# Tuning an antibody interface against an FHA domain

The target was an FHA domain-containing protein from Actinomycetota, and the binder an antibody Fv.

Target: MLVDEGTDVHETGELALVGSLVCVECGYSISLSVSDELPRCPACGGSRFRRASMFESPTVDADAISPAAALPTWLDSVRKQLEPGDQSVAFEYEGEPVVVSLEEGWTRIGRSGSADIQLDDATVSRRHALIIRTPDDDLRALDDRSLNGLFVNGERVEWAPLVDGDELEIGCYRLYVLES

Starting Fv: VH: DVQLQESGPSLVKPSQTLSLTCSVTGDSVASDMWSWIRKFPGNRLEYMGYVSFTDLTGYNPSLKSRISITRDTSKNQYYLDLNSVTTEDTATYYCANFFLEYWGQGTLVTVSA VL: DIVLTQSPATLSVTPGNSVSLSCRASQSVQKYLHWYQQKSHESPRLLIKAASKLVSGIPSRFSGSGSGTDFTLSINSVETEDFGMYFCQQDYTVLSTFGGGTKLEIK

This is the structural model for those sequences.
Amino acid sequence: MLVDEGTDVHETGELALVGSLVCVECGYSISLSVSDELPRCPACGGSRFRRASMFESPTVDADAISPAAALPTWLDSVRKQLEPGDQSVAFEYEGEPVVVSLEEGWTRIGRSGSADIQLDDATVSRRHALIIRTPDDDLRALDDRSLNGLFVNGERVEWAPLVDGDELEIGCYRLYVLES
Amino acid sequence: DVQLQESGPSLVKPSQTLSLTCSVTGDSVASDMWSWIRKFPGNRLEYMGYVSFTDLTGYNPSLKSRISITRDTSKNQYYLDLNSVTTEDTATYYCANFFLEYWGQGTLVTVSA
Amino acid sequence: DIVLTQSPATLSVTPGNSVSLSCRASQSVQKYLHWYQQKSHESPRLLIKAASKLVSGIPSRFSGSGSGTDFTLSINSVETEDFGMYFCQQDYTVLSTFGGGTKLEIK
Repeated sequence: MLVDEGTDVHETGELALVGSLVCVECGYSISLSVSDELPRCPACGGSRFRRASMFESPTVDADAISPAAALPTWLDSVRKQLEPGDQSVAFEYEGEPVVVSLEEGWTRIGRSGSADIQLDDATVSRRHALIIRTPDDDLRALDDRSLNGLFVNGERVEWAPLVDGDELEIGCYRLYVLES
Repeated sequence: DVQLQESGPSLVKPSQTLSLTCSVTGDSVASDMWSWIRKFPGNRLEYMGYVSFTDLTGYNPSLKSRISITRDTSKNQYYLDLNSVTTEDTATYYCANFFLEYWGQGTLVTVSA
Repeated sequence: DIVLTQSPATLSVTPGNSVSLSCRASQSVQKYLHWYQQKSHESPRLLIKAASKLVSGIPSRFSGSGSGTDFTLSINSVETEDFGMYFCQQDYTVLSTFGGGTKLEIK
């Protein structure tokens, strides 16, 4: 609480410069690529934000900031169990690997209970992303009005082709595309 | 067999709203993404926009706030509304699925006084 | 927006000869470039997906190649039913764009 908080707090509706801001109530992080008015926090509805410092030490939820440089150790095991022609996404949920087969058509990803892949976390929008599998097994990802964005291999996208080995970032979750 | 059929007026006056319907058979509007495309005189094609099965829309910036794409899953139809038309909006309008594999026959709409 | 430039604008060919049509993208679209044929008074017909995948039911005299920014549609031994307009289209971005077309005509 001693990190310059009182002078750097910004409120919903205030015009904020480019950069990252963190909700003071819940720690939800947003990034502005252009100057814009601050929204209400999409995770908790809070209205107060502070700037993230690149030198700020992690104090809460350090696991959510974990680097994505190394692939999970369990991923090789999951990959070996796929049947030929299988297309799936794999991710860790509550400490356990989860593998979801991608059916032809649409797969909904989000915090909502109606999602096909439910990611129940404050960093995930109710309707966050869609994965499309065509009859020709082409895979695409589409941002479905997420607040934190959809990232493919570290790059924010509205829409992107997906291939084997691609990493999707959806809030605090990392989902890996596996094609056999 | 997926089939798409455009319907609506062939003549619209300037400043009016152009409203078209795409009727889909052989597939469910509720379970796919759908597009509108137009072809101007001179053979230039323009992608106008899409609507998803979650009602997410994306619109060509050249059309700004003039365009609206909506759907009615109970009728298995989706719609184009283009507001404030001018003679520059004279074109053949096509409905198609999102990946542009199945197209309607197209309907010529002339904007003229 | 990604601009697709097709050349030539018009290509005159005697049936039986082979032709190549060019599409160049203003930035990389990887393999996500598709080819369509449109005859007079008809809707566009998809010929080639993803640069080189021949669509079921399309004659094998059609083929596609390229990736990134430079793409080619080839027609071996052009037949009279092949005359018409040819368009390239990209869906690397969610809002697709089209090339200006190449008119393939008899001569």

The site lay mainly on strands, presenting hydrophobic Trp106, Leu130, Leu142 and Trp159 alongside charged Asp136, Arg140, Asp144 and Arg145. Antibody residues carry H: (heavy) or L: (light) and are numbered sequentially along each chain; unprefixed residues are the target's. All structures and binding outcomes were computed, not measured. Each mutant was built on, and compared with, the baseline, the best design so far.

## H:L56E + H:F98N

This mutant was predicted to bind much more weakly. H:Leu56 in CDR-H2 had rested against Leu142 and Arg145, and H:Phe98 in CDR-H3 against Trp159. No reliable complex emerged, perhaps because polar side chains could not replace that hydrophobic packing.

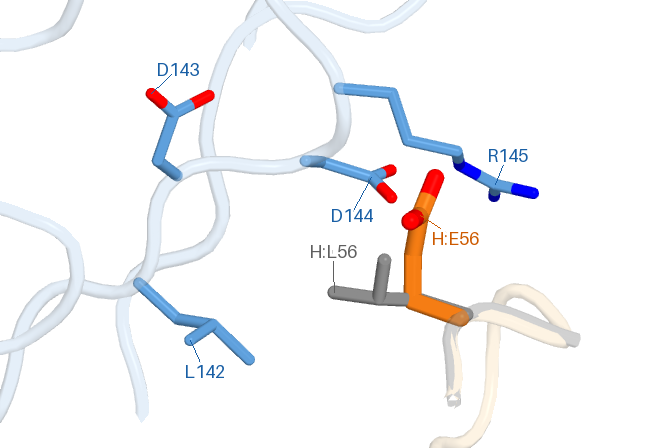
H:L56E overlaid on the earlier pose near Leu142 and Arg145, with the old side chain gray, the new one orange and target residues blue. In every panel, a dashed line is a polar contact in that particular model; the text goes by what most predictions agree on, which may be fewer bonds.

## H:F53L + H:T54I

These CDR-H2 replacements were predicted to be strongly deleterious. H:Phe53 had covered Trp106, Arg108 and Leu130, while H:Thr54 hydrogen-bonded with Arg127, Asp144 and Arg145. The mutant's placement was uncertain, but losing a broad ring and a bonding hydroxyl offered a plausible explanation.

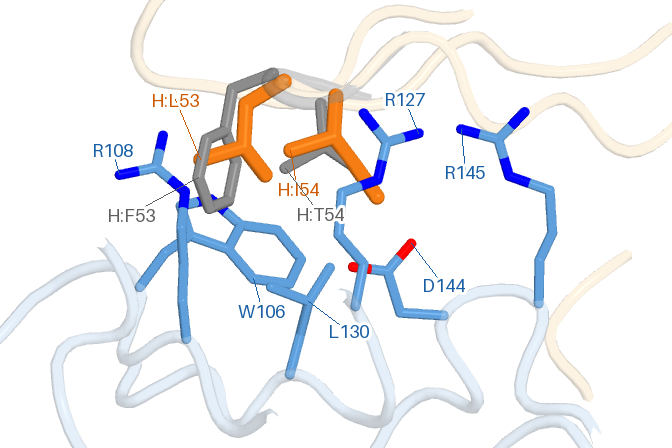
H:F53L and H:T54I with Trp106, Arg108, Leu130, Asp144 and Arg145.

## H:T54S + L:D91E

Despite the conservative chemistry, weaker binding was predicted. H:Ser54 kept the bonds to Arg127 and Asp144 but not Arg145. In CDR-L3, the longer L:Glu91 preserved aspartate's salt bridge to Arg140 and leaned on Trp159, but lost the backbone hydrogen bonds to both. L:Tyr92 also left Pro161. Exact side-chain geometry seemed to matter.

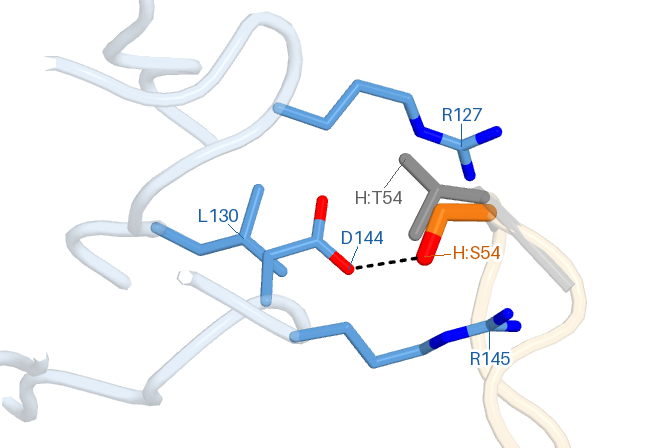
H:T54S beside Arg127, Leu130, Asp144 and Arg145.

## H:S31R + H:D55G

Predicted binding fell sharply. Position H:31 in CDR-H1 went from grazing Trp106 to making a backbone hydrogen bond with it, while H:55 stayed marginal to Arg145. These contacts did not explain the decline, though glycine may have loosened CDR-H2.

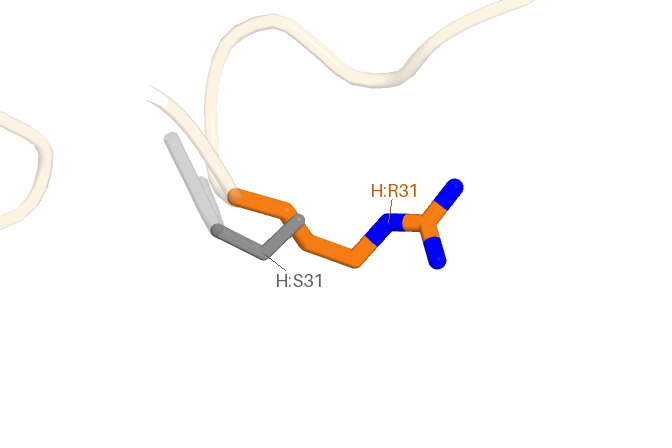
H:S31R, with no target residue close enough to be drawn.

## H:Y50M + H:L56K

This pair was also predicted to bind far more weakly. H:Tyr50 had only brushed Leu142, whereas H:Leu56 sat against it and Arg145. The new complex could not be modelled reliably; lysine may have brought an unwelcome charge to a greasy patch beside an arginine.

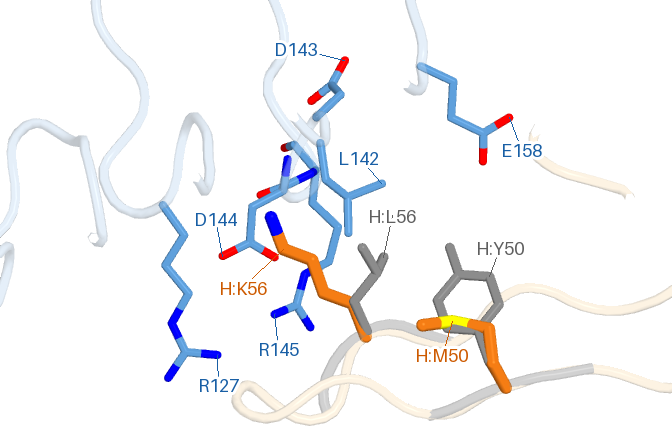
H:Y50M and H:L56K overlaid on the earlier pose near Leu142, Arg145 and Glu158.

## H:L56R + L:Y92Q

The prediction was again strongly deleterious, with no dependable binding geometry. The mutant gave up both the leucine against Leu142 and the L:Tyr92 ring against Pro161. Three different charged residues at H:56 had now accompanied large losses, suggesting a nonpolar preference, although none was tested alone.

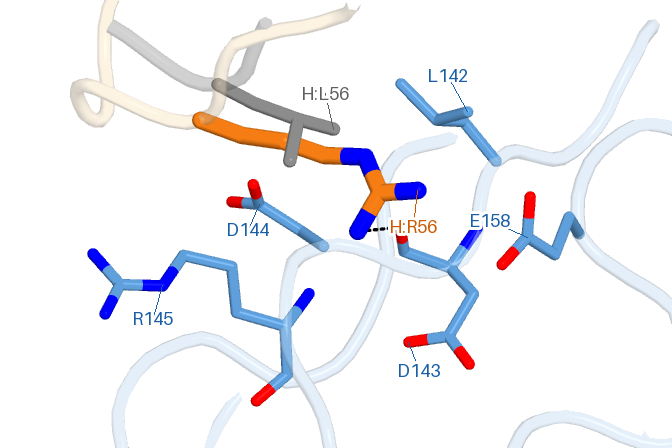
H:L56R near Leu142, Asp144 and Arg145.

## H:F98Y + L:V94L

This mutant was predicted to bind much more tightly and became the baseline. H:Tyr98 retained phenylalanine's aromatic contact with Trp159. In CDR-L3, valine had reached only Trp159, but L:Leu94 extended to Leu142 and Glu158 too, and H:Thr54 gained packing against Leu130. Fuller surface coverage may have helped, but either replacement could have been responsible.

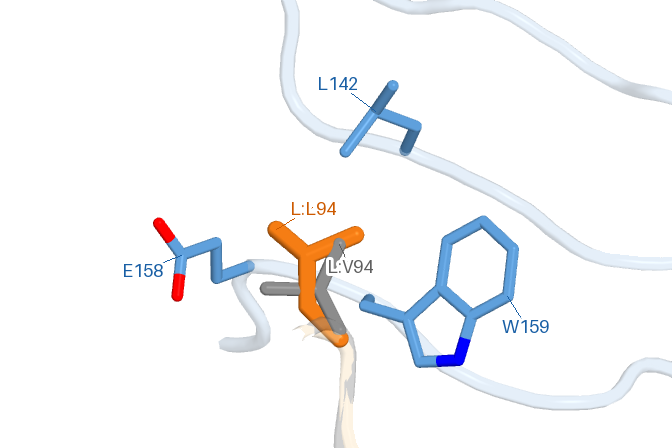
L:V94L with Leu142, Glu158 and Trp159.

## L:K49N + L:T93V

Much weaker binding was predicted, and the complex was left unresolved. Framework residue L:Lys49 had formed a salt bridge with Asp136, whereas L:Thr93 merely skimmed Trp159. Losing the charge pair seemed the likelier cause.

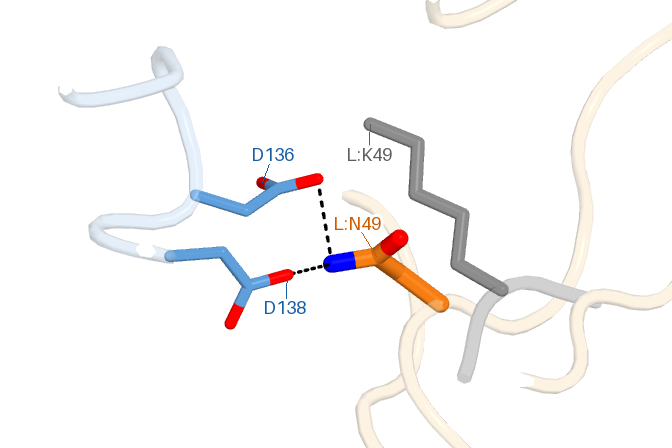
L:K49N near Asp136 and Asp138.

## H:S31K + H:D32N

These CDR-H1 replacements were predicted to be beneficial and were carried forward. Both positions only grazed Trp106 before and after, so direct contacts offered little explanation. The pair made the loop more positive, which might have suited a target that was acidic overall.

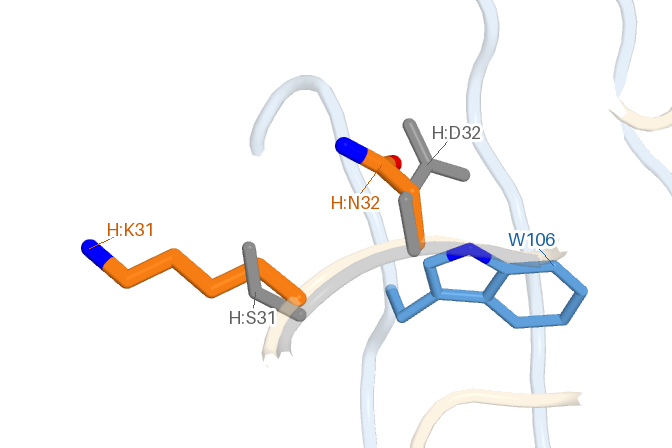
H:S31K and H:D32N beside Trp106.

## H:S52V + L:Q30R

Tighter binding was predicted, making this the new baseline. Neither original residue had touched the target consistently. H:Val52 now lightly met Leu130 and Leu142, and L:Arg30 in CDR-L1 approached Pro161 and Val163, while L:Leu94 lost Glu158. Small additions at the rim may have contributed, but were thin evidence for a mechanism.

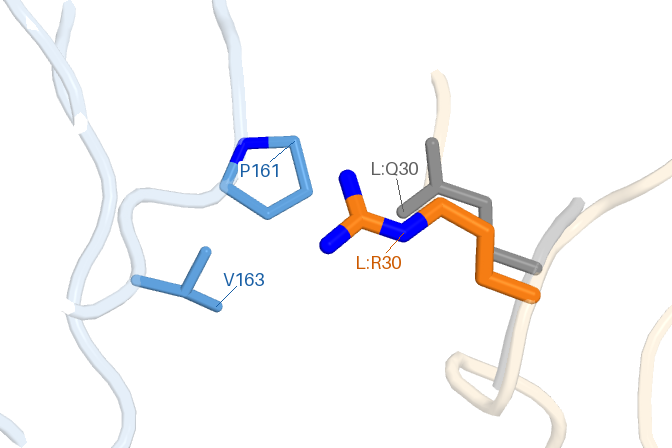
L:Q30R near Pro161 and Val163.

## L:D91S + L:L94F

This CDR-L3 pair was predicted to be highly deleterious. L:Ser91 still hydrogen-bonded to Arg140 but lacked the salt bridge and the backbone bond to Trp159. L:Phe94 kept Trp159 but lost Leu142, and H:Phe99 came away from Arg140 and Trp159. A missing charge and a bulkier ring could each have unsettled this cluster.

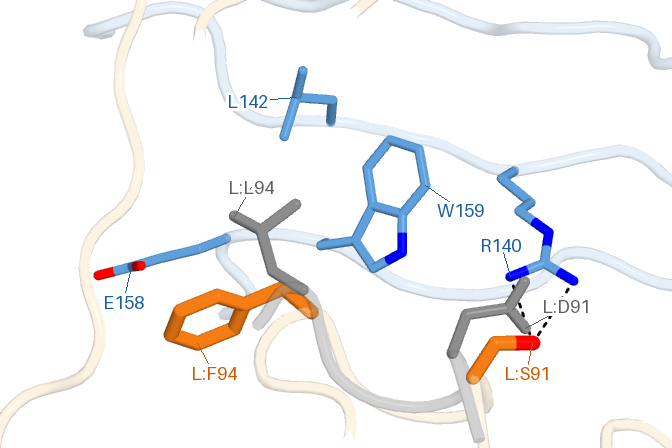
L:D91S and L:L94F with Arg140, Leu142, Glu158 and Trp159.

## H:T54A + L:K49P

Here too, predicted binding was far weaker. Alanine abandoned threonine's packing and its hydrogen bonds to Asp144 and Arg145, while proline touched Asp136 without pairing with its charge. A bond that H:Asn32 made to Trp106 in the current baseline also vanished. New packing on Trp106, Pro135 and Trp159 apparently could not compensate.

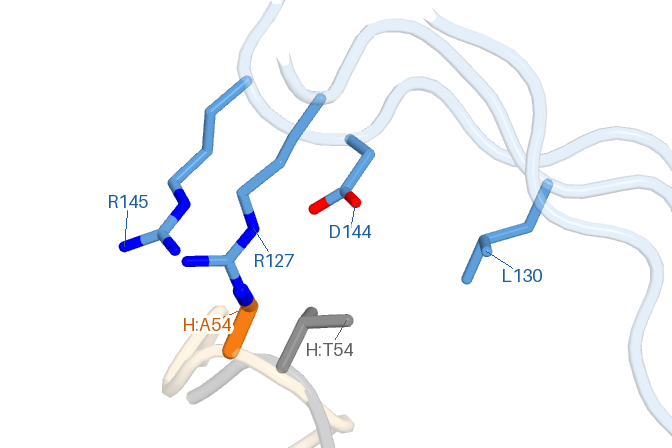
H:T54A near Arg127, Leu130, Asp144 and Arg145.

## H:L56F + L:L94F

The double phenylalanine mutant was predicted to bind much more weakly. Both leucines had contacted Leu142; neither ring did, although they retained Arg145 and Trp159, respectively. H:Thr54 lost its side-chain bond to Arg145 and its packing on Asp144, and H:Phe99 left Trp159. Shape, beyond hydrophobicity, seemed important around Leu142.

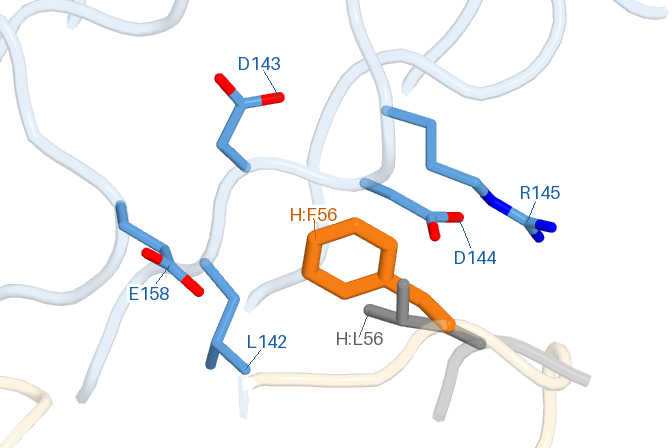
H:L56F beside Leu142, Asp144 and Arg145.

## L:T93S + L:L94V

These replacements were predicted to be neutral, so the baseline stood. Position L:93 remained marginal to Trp159. L:Val94 kept Trp159 and traded Leu142 for Glu158, while H:Met33 gained Trp159. Valine's adequacy here hinted that H:Tyr98 had mattered in the earlier gain, though the background had since changed.

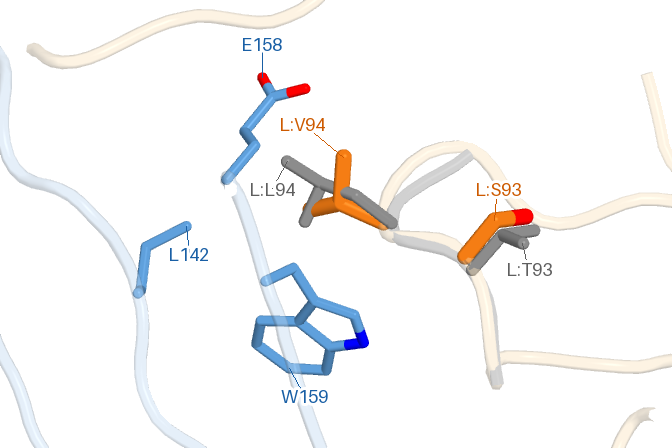
L:T93S and L:L94V with Leu142, Glu158 and Trp159.

## The resulting design and the target's preferences

The best design combined H:S31K + H:D32N + H:S52V + H:F98Y + L:Q30R + L:V94L. It had a confidently modelled interface and was predicted to bind much more tightly than the starting Fv.

Final Fv: VH: DVQLQESGPSLVKPSQTLSLTCSVTGDSVAKNMWSWIRKFPGNRLEYMGYVVFTDLTGYNPSLKSRISITRDTSKNQYYLDLNSVTTEDTATYYCANYFLEYWGQGTLVTVSA VL: DIVLTQSPATLSVTPGNSVSLSCRASQSVRKYLHWYQQKSHESPRLLIKAASKLVSGIPSRFSGSGSGTDFTLSINSVETEDFGMYFCQQDYTLLSTFGGGTKLEIK

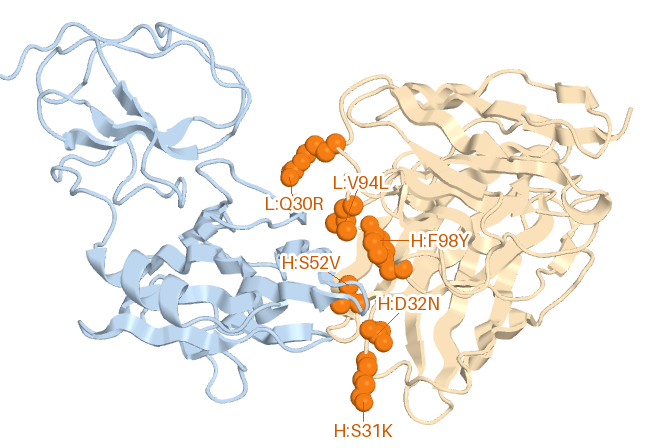
The final complex, with the target pale blue, the binder pale orange and side chains differing from the start as orange spheres.

With every replacement tested in a pair, individual preferences remained inferences. The predictions favored aromatic coverage: H:Phe53 on Trp106, Arg108 and Leu130, H:Tyr98 and H:Phe99 around Trp159, and L:Tyr32 and L:Tyr92 on Pro161. Near Leu142 they favored aliphatic side chains, with leucine at H:56 and leucine or valine at L:94.

The favored polar anchors were H:Thr54 bonding with Asp144 and Arg145, L:Asp91 pairing with Arg140, and L:Lys49 pairing with Asp136. Modelled gains came with these intact and with modest changes around Trp159 and the rim. The predictions argued against charge at H:56, phenylalanine at H:56 or L:94, removing the contacting aromatic rings, and altering the polar anchors, even conservatively.